Interviewer: How does a minibinder grip a site that combines greasy loop side chains, exposed backbone and a helical stretch dotted with charges? The target is an endopeptidase from Betaproteobacteria.

Target sequence: MATDGVQAVFASVHNLPMDPLDTVEIENEAARRADAAALAARTEIDDVKWLMANKRGRRIANRLLQQAGVFRLSFSTNALQMSFNEGNRNSGLRFLAMLTEHCPERYAEMLKEANQ

Starting binder: MSESDRVFEEAERLIEGMDDEDRAQGQQFLELARAFRALARAVKDGELRRAIYRHGAQQMRENREALARNGLLSEAVRKLVEIILRAFERAIQ

Predicted complex (target, then binder):
């Protein structure tokens, strides 16, 4: 049963089916965001490849990964300490994933150099 | 079936026999070991592959020692890590 106030509110919400022009505007903004994200991701990959292409860059990467403790297993139940450690590790783990996905041989070269 | 496949299958069987706390620890070691093996298999150069396995073995040992220093290393988890370390050390040769 509709009343003047309820019908007006219902019409406002109910009559917001996706207008074809609104759909295009939403899709255009999403496309722009996707394009910007793709460019940023490609730029980040290229920067990481640049860093790993030389021995100094590989030493820097190794130091950052060691400081992040990416291979340290977590057995602690202290929630505050675990939260801080996980945040630091998560940043390092993302960096490690980029190295292993995009520069696996340079990453292995870094490991070899660290053992020399 | 490769020898390392056999070792990882044995490690999974050991984990299935562990209590809940040991199983959680053992699974973390197994996942770390799987990551190093997967990375090593993706690298073509033999010397670089050995470097990955050497680093992986070092990380396994350091985590084992951290557990041991804190009195948290059970015999079941110790055996699991030893099996994995033997496989990595063979791959380093």
């Amino acid at each position: 049963m509709a009343t003047d106030g309820v019908q007006a509110v219902f019409a406002s919400v109910h009559n917001l089916p996706m207008d074809p022009l609104d759909t295009v505007e939403i899709e255009n903004e999403a496309a722009r965001r996707a394009d910007a994200a793709a460019l940023a991701a490609r730029t980040e990959i290229d920067d990481v490849k640049w860093l790993m292409a030389n021995k100094r860059g590989r030493r820097i990467a190794n130091r950052l990964l060691q400081q992040a403790g990416v291979f340290r297993l977590s057995f602690s139940t202290n929630a505050l300490q675990m939260s801080f450690n996980e945040g630091n590790r998560n940043s390092g783990l993302r960096f490690l994933a980029m190295l292993t996905e995009h520069c696996p041989e340079r990453y292995a070269e870094m490991l070899k150099e660290a053992n020399q | 079936m490769s020898e390392s496949d056999r070792v990882f299958e044995e490690a999974e069987r050991l984990i299935e026999g562990m209590d809940d706390e040991d199983r959680a620890q053992g699974q973390q070691f197994l996942e770390l070991a799987r990551a190093f093996r997967a990375l090593a298999r993706a690298v073509k150069d033999g010397e670089l592959r050995r470097a990955i396995y050497r680093h992986g073995a070092q990380q396994m040992r350091e985590n084992r020692e951290a557990l041991a220093r804190n009195g948290l290393l059970s015999e079941a988890v110790r055996k699991l890590v030893e099996i994995i370390l033997r496989a990595f050390e063979r791959a380093i040769q």

Designer: It has to cover the nonpolar parts while accommodating the polar groups beside them. Here the binder's second and third helices lie against the target's loop, Phe71 to Phe75, and its helical surface, Thr100 to Asn115. All structures and binding changes here are computed predictions, not observations.

Interviewer: Take Q59I. The binder's Gln59, in helix 3, rests against target Phe71.

Designer: Predicted affinity is much lower, and the candidate has no reliable placement on the target. Isoleucine is greasier, but it branches close to the backbone and may not reproduce glutamine's flexible reach toward the ring.

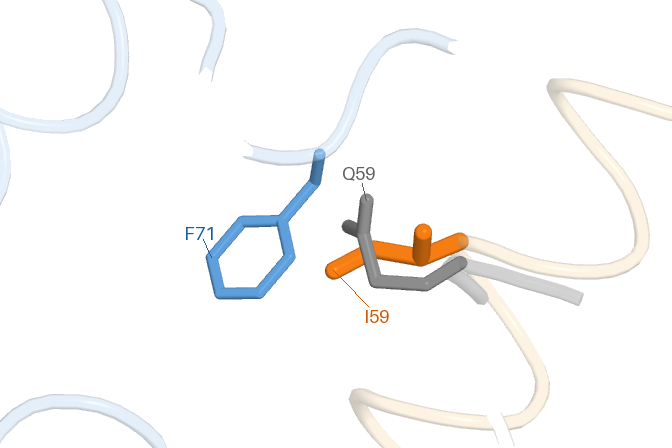
Q59I beside target Phe71; in close-ups the old side chain is gray, the new one orange and target residues blue. Each close-up shows one of several predicted models, with close polar atoms joined by dashes; only those that persist from model to model count as bonds in the text.

Interviewer: What about N63F? Asn63, on the same binder helix, hydrogen-bonds to the backbone of target Phe71 and Leu73 and touches Leu73.

Designer: Predicted binding is far weaker, with no convincing complex. Phenylalanine cannot make those hydrogen bonds, which probably leaves the loop's backbone without a partner.

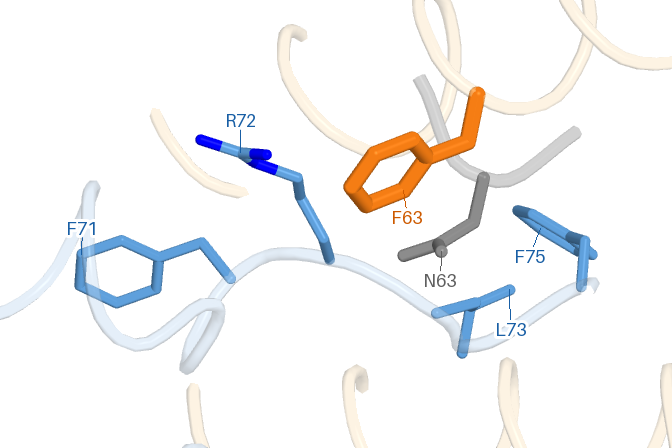
N63F with target Phe71, Arg72, Leu73 and Phe75.

Interviewer: E47R reverses a charge early in helix 3, where the binder's Glu47 lies against target Lys112.

Designer: This is expected to be a weaker binder. Arg47 puts a positive charge near that lysine, so repulsion is the likely cause, despite an added contact between binder Asn70 and target Phe75.

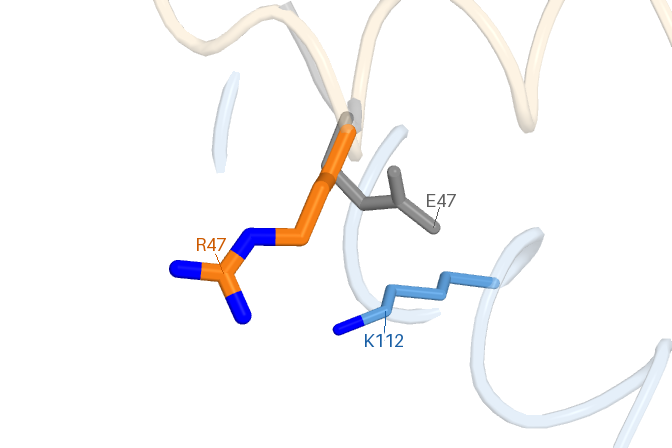
E47R next to target Lys112.

Interviewer: And E47Y, setting a neutral ring where the glutamate meets target Lys112?

Designer: Predicted affinity falls steeply, and the binding arrangement becomes uncertain. Tyrosine brings no repelling charge, so losing the acid or adding bulk may be costly in itself.

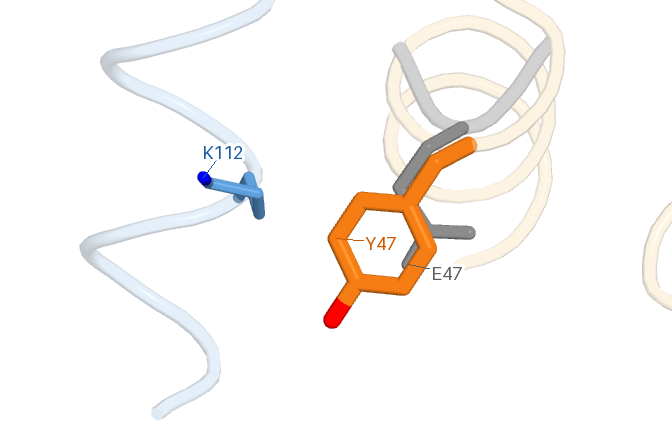
E47Y next to target Lys112.

Interviewer: One candidate combines E47D, L48K and I52L in helix 3. Originally, Glu47 touches target Lys112, Leu48 spans target Glu105, Ala108, Glu109 and Lys112, and Ile52 meets target Ala108.

Designer: Predicted binding is weaker. Asp47 hardly reaches Lys112. Lys48 forms a salt bridge with Glu105 and keeps Ala108, but loses its other partners. Leu52 contacts target Tyr107, Ala108 and Leu111, and the backbone of binder Lys44 hydrogen-bonds to Glu105. Those gains may not repay the loosened hold around Lys112, though the replacements cannot be judged separately.

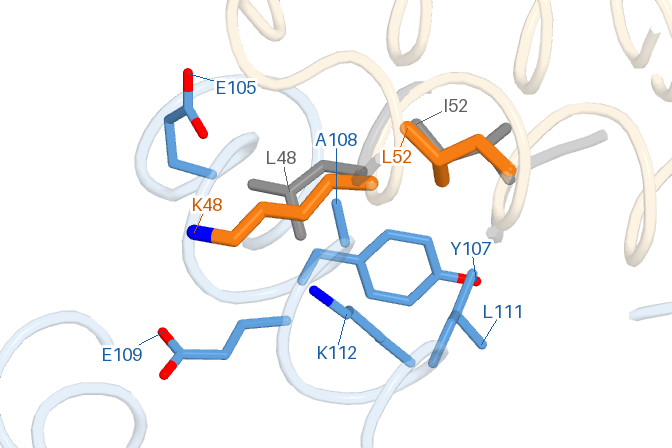
L48K and I52L with target Glu105, Tyr107, Ala108, Glu109, Leu111 and Lys112.

Interviewer: N63R offers another hydrogen-bond donor where asparagine holds the backbone of target Phe71 and Leu73. What happens?

Designer: The candidate is expected to be a much weaker binder, and no dependable pose emerges. Arginine is longer and its side chain only donates, whereas asparagine's compact amide also accepts. The loop seems to need that particular geometry.

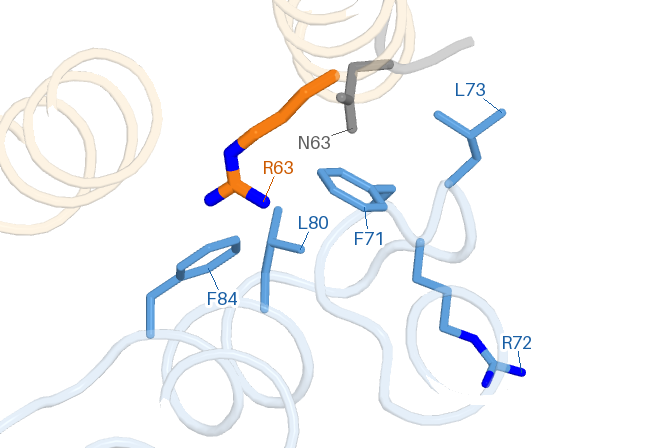
N63R with target Phe71, Arg72, Leu73, Leu80 and Phe84.

Interviewer: How does E47F fare, exchanging the acid against target Lys112 for a wholly nonpolar ring?

Designer: Predicted affinity is far lower, again without a trustworthy complex. Together with tyrosine and arginine, this suggests that glutamate's charge and shape suit the lysine.

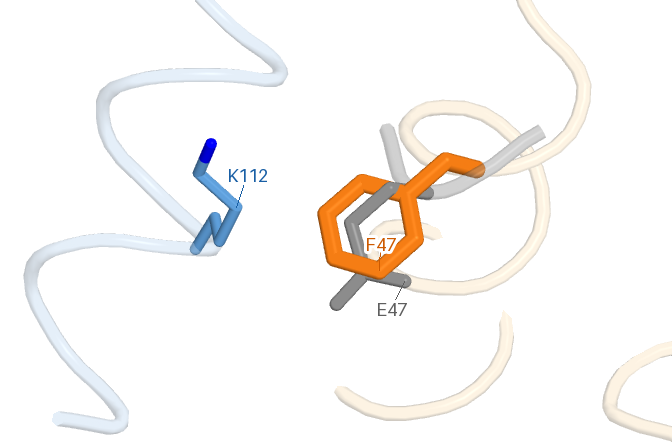
E47F next to target Lys112.

Interviewer: Over in helix 2, consider Q28F. The binder's Gln28 touches target Leu73 and hydrogen-bonds to the backbone of target Ser74.

Designer: Predicted binding is essentially unchanged, so the starting sequence remains the best design so far. Phe28 gives up the hydrogen bond but lies against target Arg72 and Leu73. Binder Leu67 picks up Leu73 and binder Asn70 picks up target Phe75, while binder His55 loses target Phe71. The gains and losses plausibly cancel.

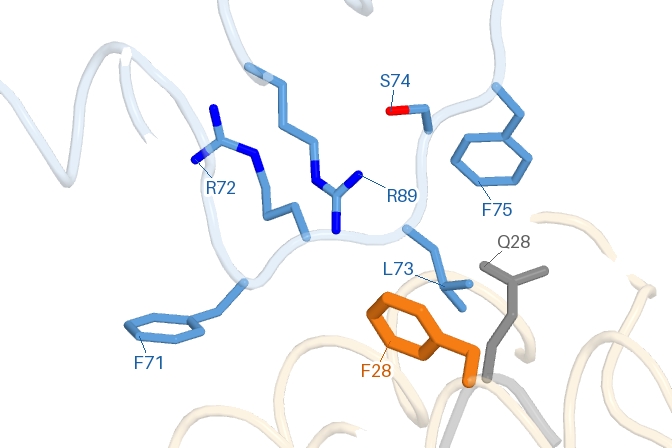
Q28F with target Phe71, Arg72, Leu73, Ser74, Phe75 and Arg89.

Interviewer: What of I52P, where the binder's isoleucine sits on target Ala108?

Designer: Predicted affinity drops sharply, and the binder's position is unresolved. Proline lacks the backbone hydrogen that a helix needs, so it probably distorts helix 3.

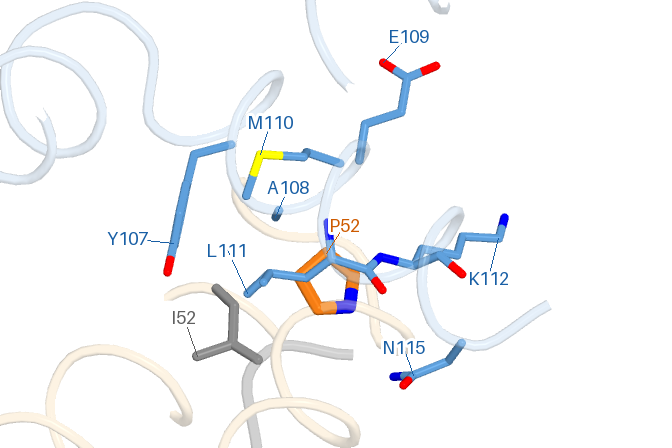
I52P laid onto the earlier design's pose, with target Tyr107 through Lys112 and Asn115.

Interviewer: Now I52W, R54L and L67F together, all in helix 3. Ile52 contacts target Ala108, Arg54 grazes target Asn115, and Leu67 rests on target Phe75.

Designer: This candidate is expected to be a weaker binder. Trp52 reaches target Tyr107, Ala108 and Leu111, Phe67 covers target Leu73 and Phe75, and Leu54 still only brushes Asn115. Binder Asn70 gains Phe75, but binder Leu39 loses Tyr107 and binder Leu48 loses target Glu109. The larger rings may displace their neighbors, although no single replacement can be blamed.

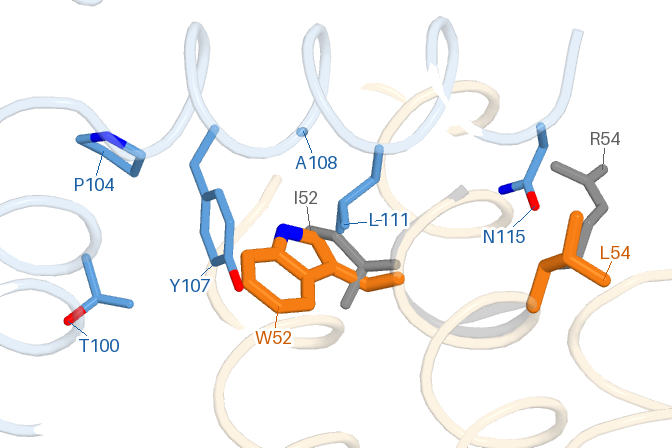
I52W and R54L with target Thr100, Pro104, Tyr107, Ala108, Leu111 and Asn115.

Interviewer: And L39I with E47W and R54H? Leu39, in helix 2, lies against target Thr100 and Tyr107; Glu47 meets target Lys112, and Arg54 skims target Asn115.

Designer: Predicted binding is much weaker, with no settled docking arrangement. Trp47 is a reasonable suspect, given the other rings at that position, so this says little about Ile39 or His54.

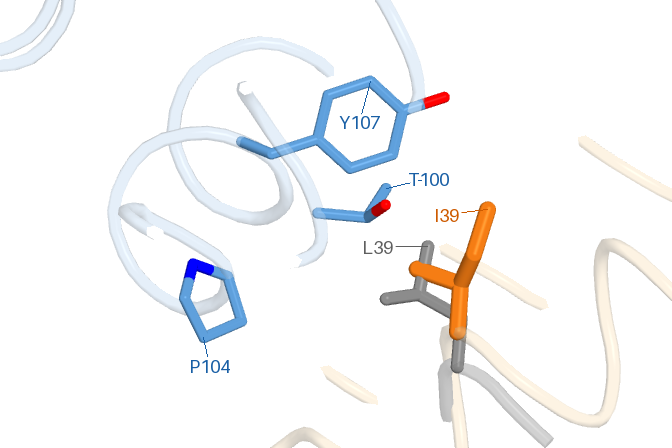
L39I with target Thr100, Pro104 and Tyr107.

Interviewer: L39V alone shortens that side chain against target Thr100 and Tyr107. What is the result?

Designer: Predicted affinity is higher, and this becomes the best design so far. Val39 keeps both partners, and binder Asn70 gains target Phe75. That contact also appears in candidates with weaker predicted binding, so the contacts don't explain the improvement. Perhaps a smaller side chain lets the helix sit more comfortably.

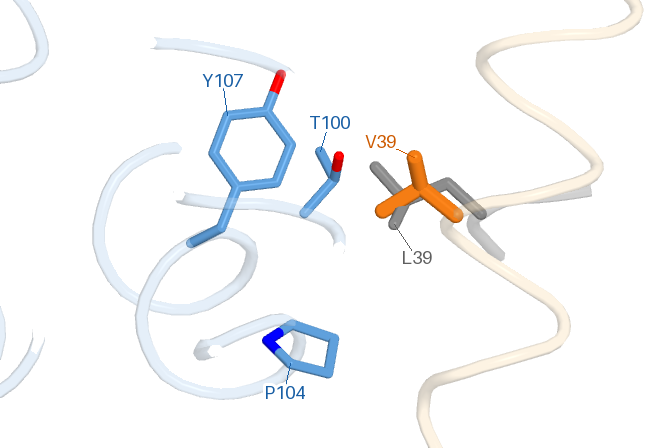
L39V with target Thr100, Pro104 and Tyr107.

Interviewer: With Val39 carried forward, take Q28R, L48I and N63D. Gln28 holds target Leu73 and the Ser74 backbone, Leu48 now touches target Glu105, Ala108 and Glu109, and Asn63 bonds to the target backbone at Phe71 and Leu73.

Designer: Predicted affinity is much lower, and no credible pose is found. Aspartate has asparagine's size but lacks its hydrogen-bond donor, which could upset the pairing with the loop. Either of the other replacements may contribute too.

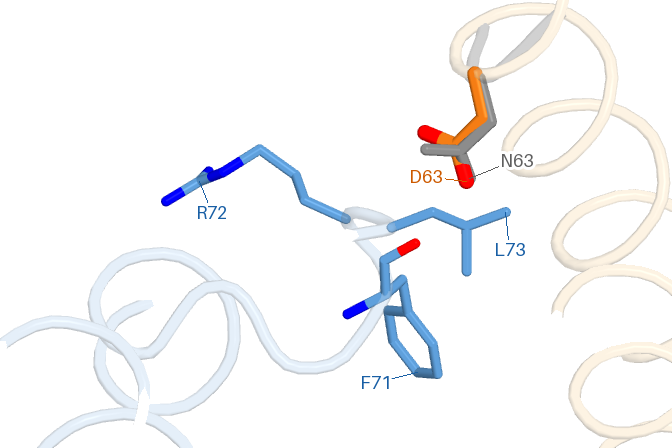
N63D laid onto the earlier design's pose, with target Phe71, Arg72 and Leu73.

Interviewer: What about K44H, N63I and N70I? Lys44, in a binder loop, just brushes target Glu105. In helix 3, Asn63 makes those backbone bonds to target Phe71 and Leu73, and Asn70 touches target Phe75.

Designer: The expectation is a far weaker binder, whose placement is doubtful. Losing the amide at position 63 is the likeliest cause, consistent with the other replacements there, though this combination does not isolate it.

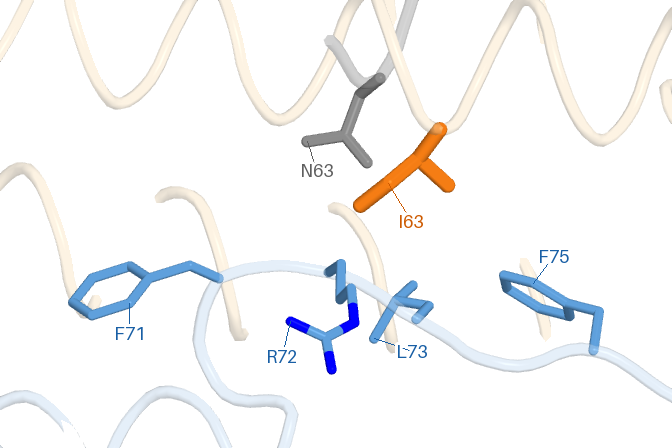
N63I with target Phe71, Arg72, Leu73 and Phe75.

Interviewer: L48F enlarges the binder leucine lying across target Glu105, Ala108 and Glu109. How does that go?

Designer: Predicted binding weakens greatly, leaving no well-defined complex. Leucine seems to fit over the small alanine and between the glutamates in a way that a broad, rigid ring cannot.

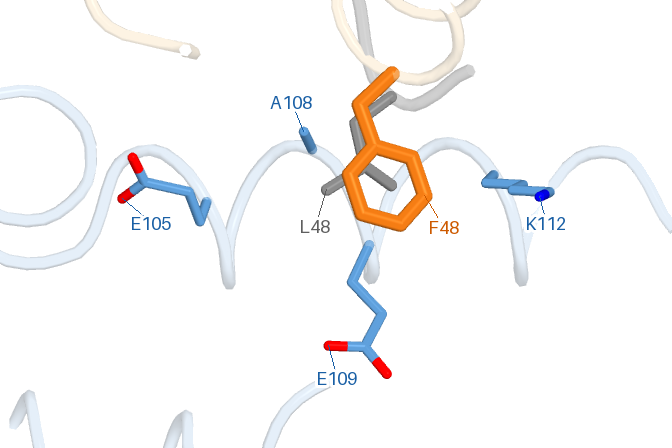
L48F with target Glu105, Ala108, Glu109 and Lys112.

Interviewer: Consider Q28N, L48I and I52V. Gln28 meets target Leu73 and the Ser74 backbone, Leu48 covers target Glu105, Ala108 and Glu109, and Ile52 also touches Ala108.

Designer: Predicted affinity is far lower, with no pose that can be trusted. Each replacement looks conservative, but two shorten a side chain and the other moves a branch point. Together they may reduce the binder's reach at both patches.

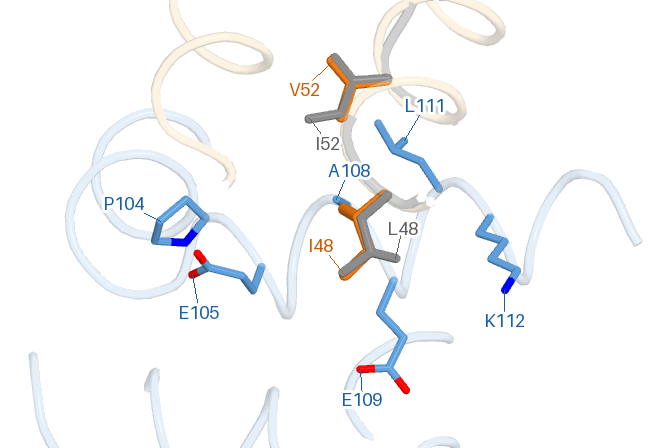
L48I and I52V laid onto the earlier design's pose, with target Pro104, Glu105, Ala108, Glu109, Leu111 and Lys112.

Interviewer: And Q25N, F36I and A42K, all in helix 2? Gln25 has no lasting target contact, Phe36 rests on target Phe71, and Ala42 touches target Pro104.

Designer: Predicted binding is stronger, making this the best design so far. Asn25 reaches target Phe75, while Lys42 keeps Pro104 and hydrogen-bonds to the backbone of target Thr100. Ile36 makes no steady contact, binder Leu32 loses Phe71, and binder Asn70 and Leu72 lose Phe75. New contacts toward both ends of the helix may outweigh those losses, but the credit belongs to the set.

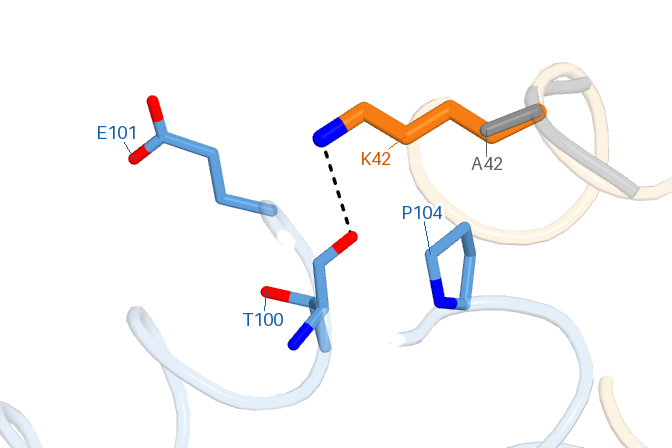
A42K with target Thr100, Glu101 and Pro104.

Interviewer: Which design comes out best overall?

Designer: That one, carrying Q25N, F36I, L39V and A42K. Its predicted affinity is much higher than the starting design's, and its interface is modelled with confidence.

Final binder: MSESDRVFEEAERLIEGMDDEDRANGQQFLELARAIRAVARKVKDGELRRAIYRHGAQQMRENREALARNGLLSEAVRKLVEIILRAFERAIQ

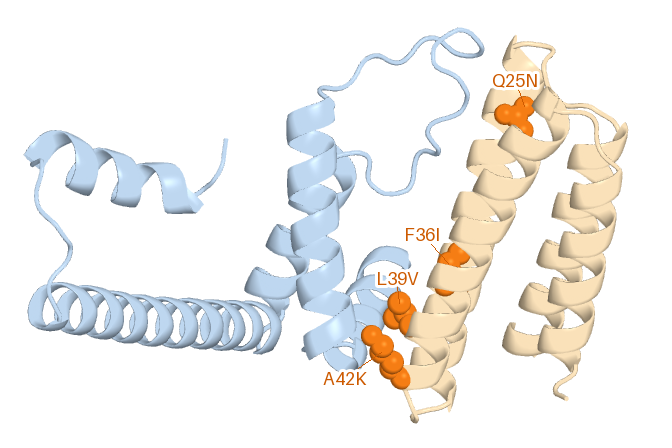
The whole final complex, with the target pale blue, the binder pale orange and side chains that differ from the start as orange spheres.

Interviewer: So what does this target want from a binder?

Designer: At the target's loop, the predictions favor a small amide, binder Asn63, paired with exposed backbone, and a flexible Gln59 against target Phe71. Binder Phe29, Leu32, His55 and Leu67 supply the surrounding packing. Position 28 accepts glutamine or phenylalanine.

Along the target's helical surface, they favor binder Glu47 beside target Lys112, and the moderately sized, nonpolar Leu48 and Ile52 over target Ala108. They prefer valine to leucine at binder position 39, against target Thr100 and Tyr107. Binder Asn25, Ile36 and Lys42 are supported only as a group.

They argue against replacing Asn63, putting a positive charge at 47, adding rings at 47 or 48, and placing isoleucine at 59 or proline at 52. Extra bulk or an added salt bridge does not guarantee stronger predicted binding when existing contacts are lost.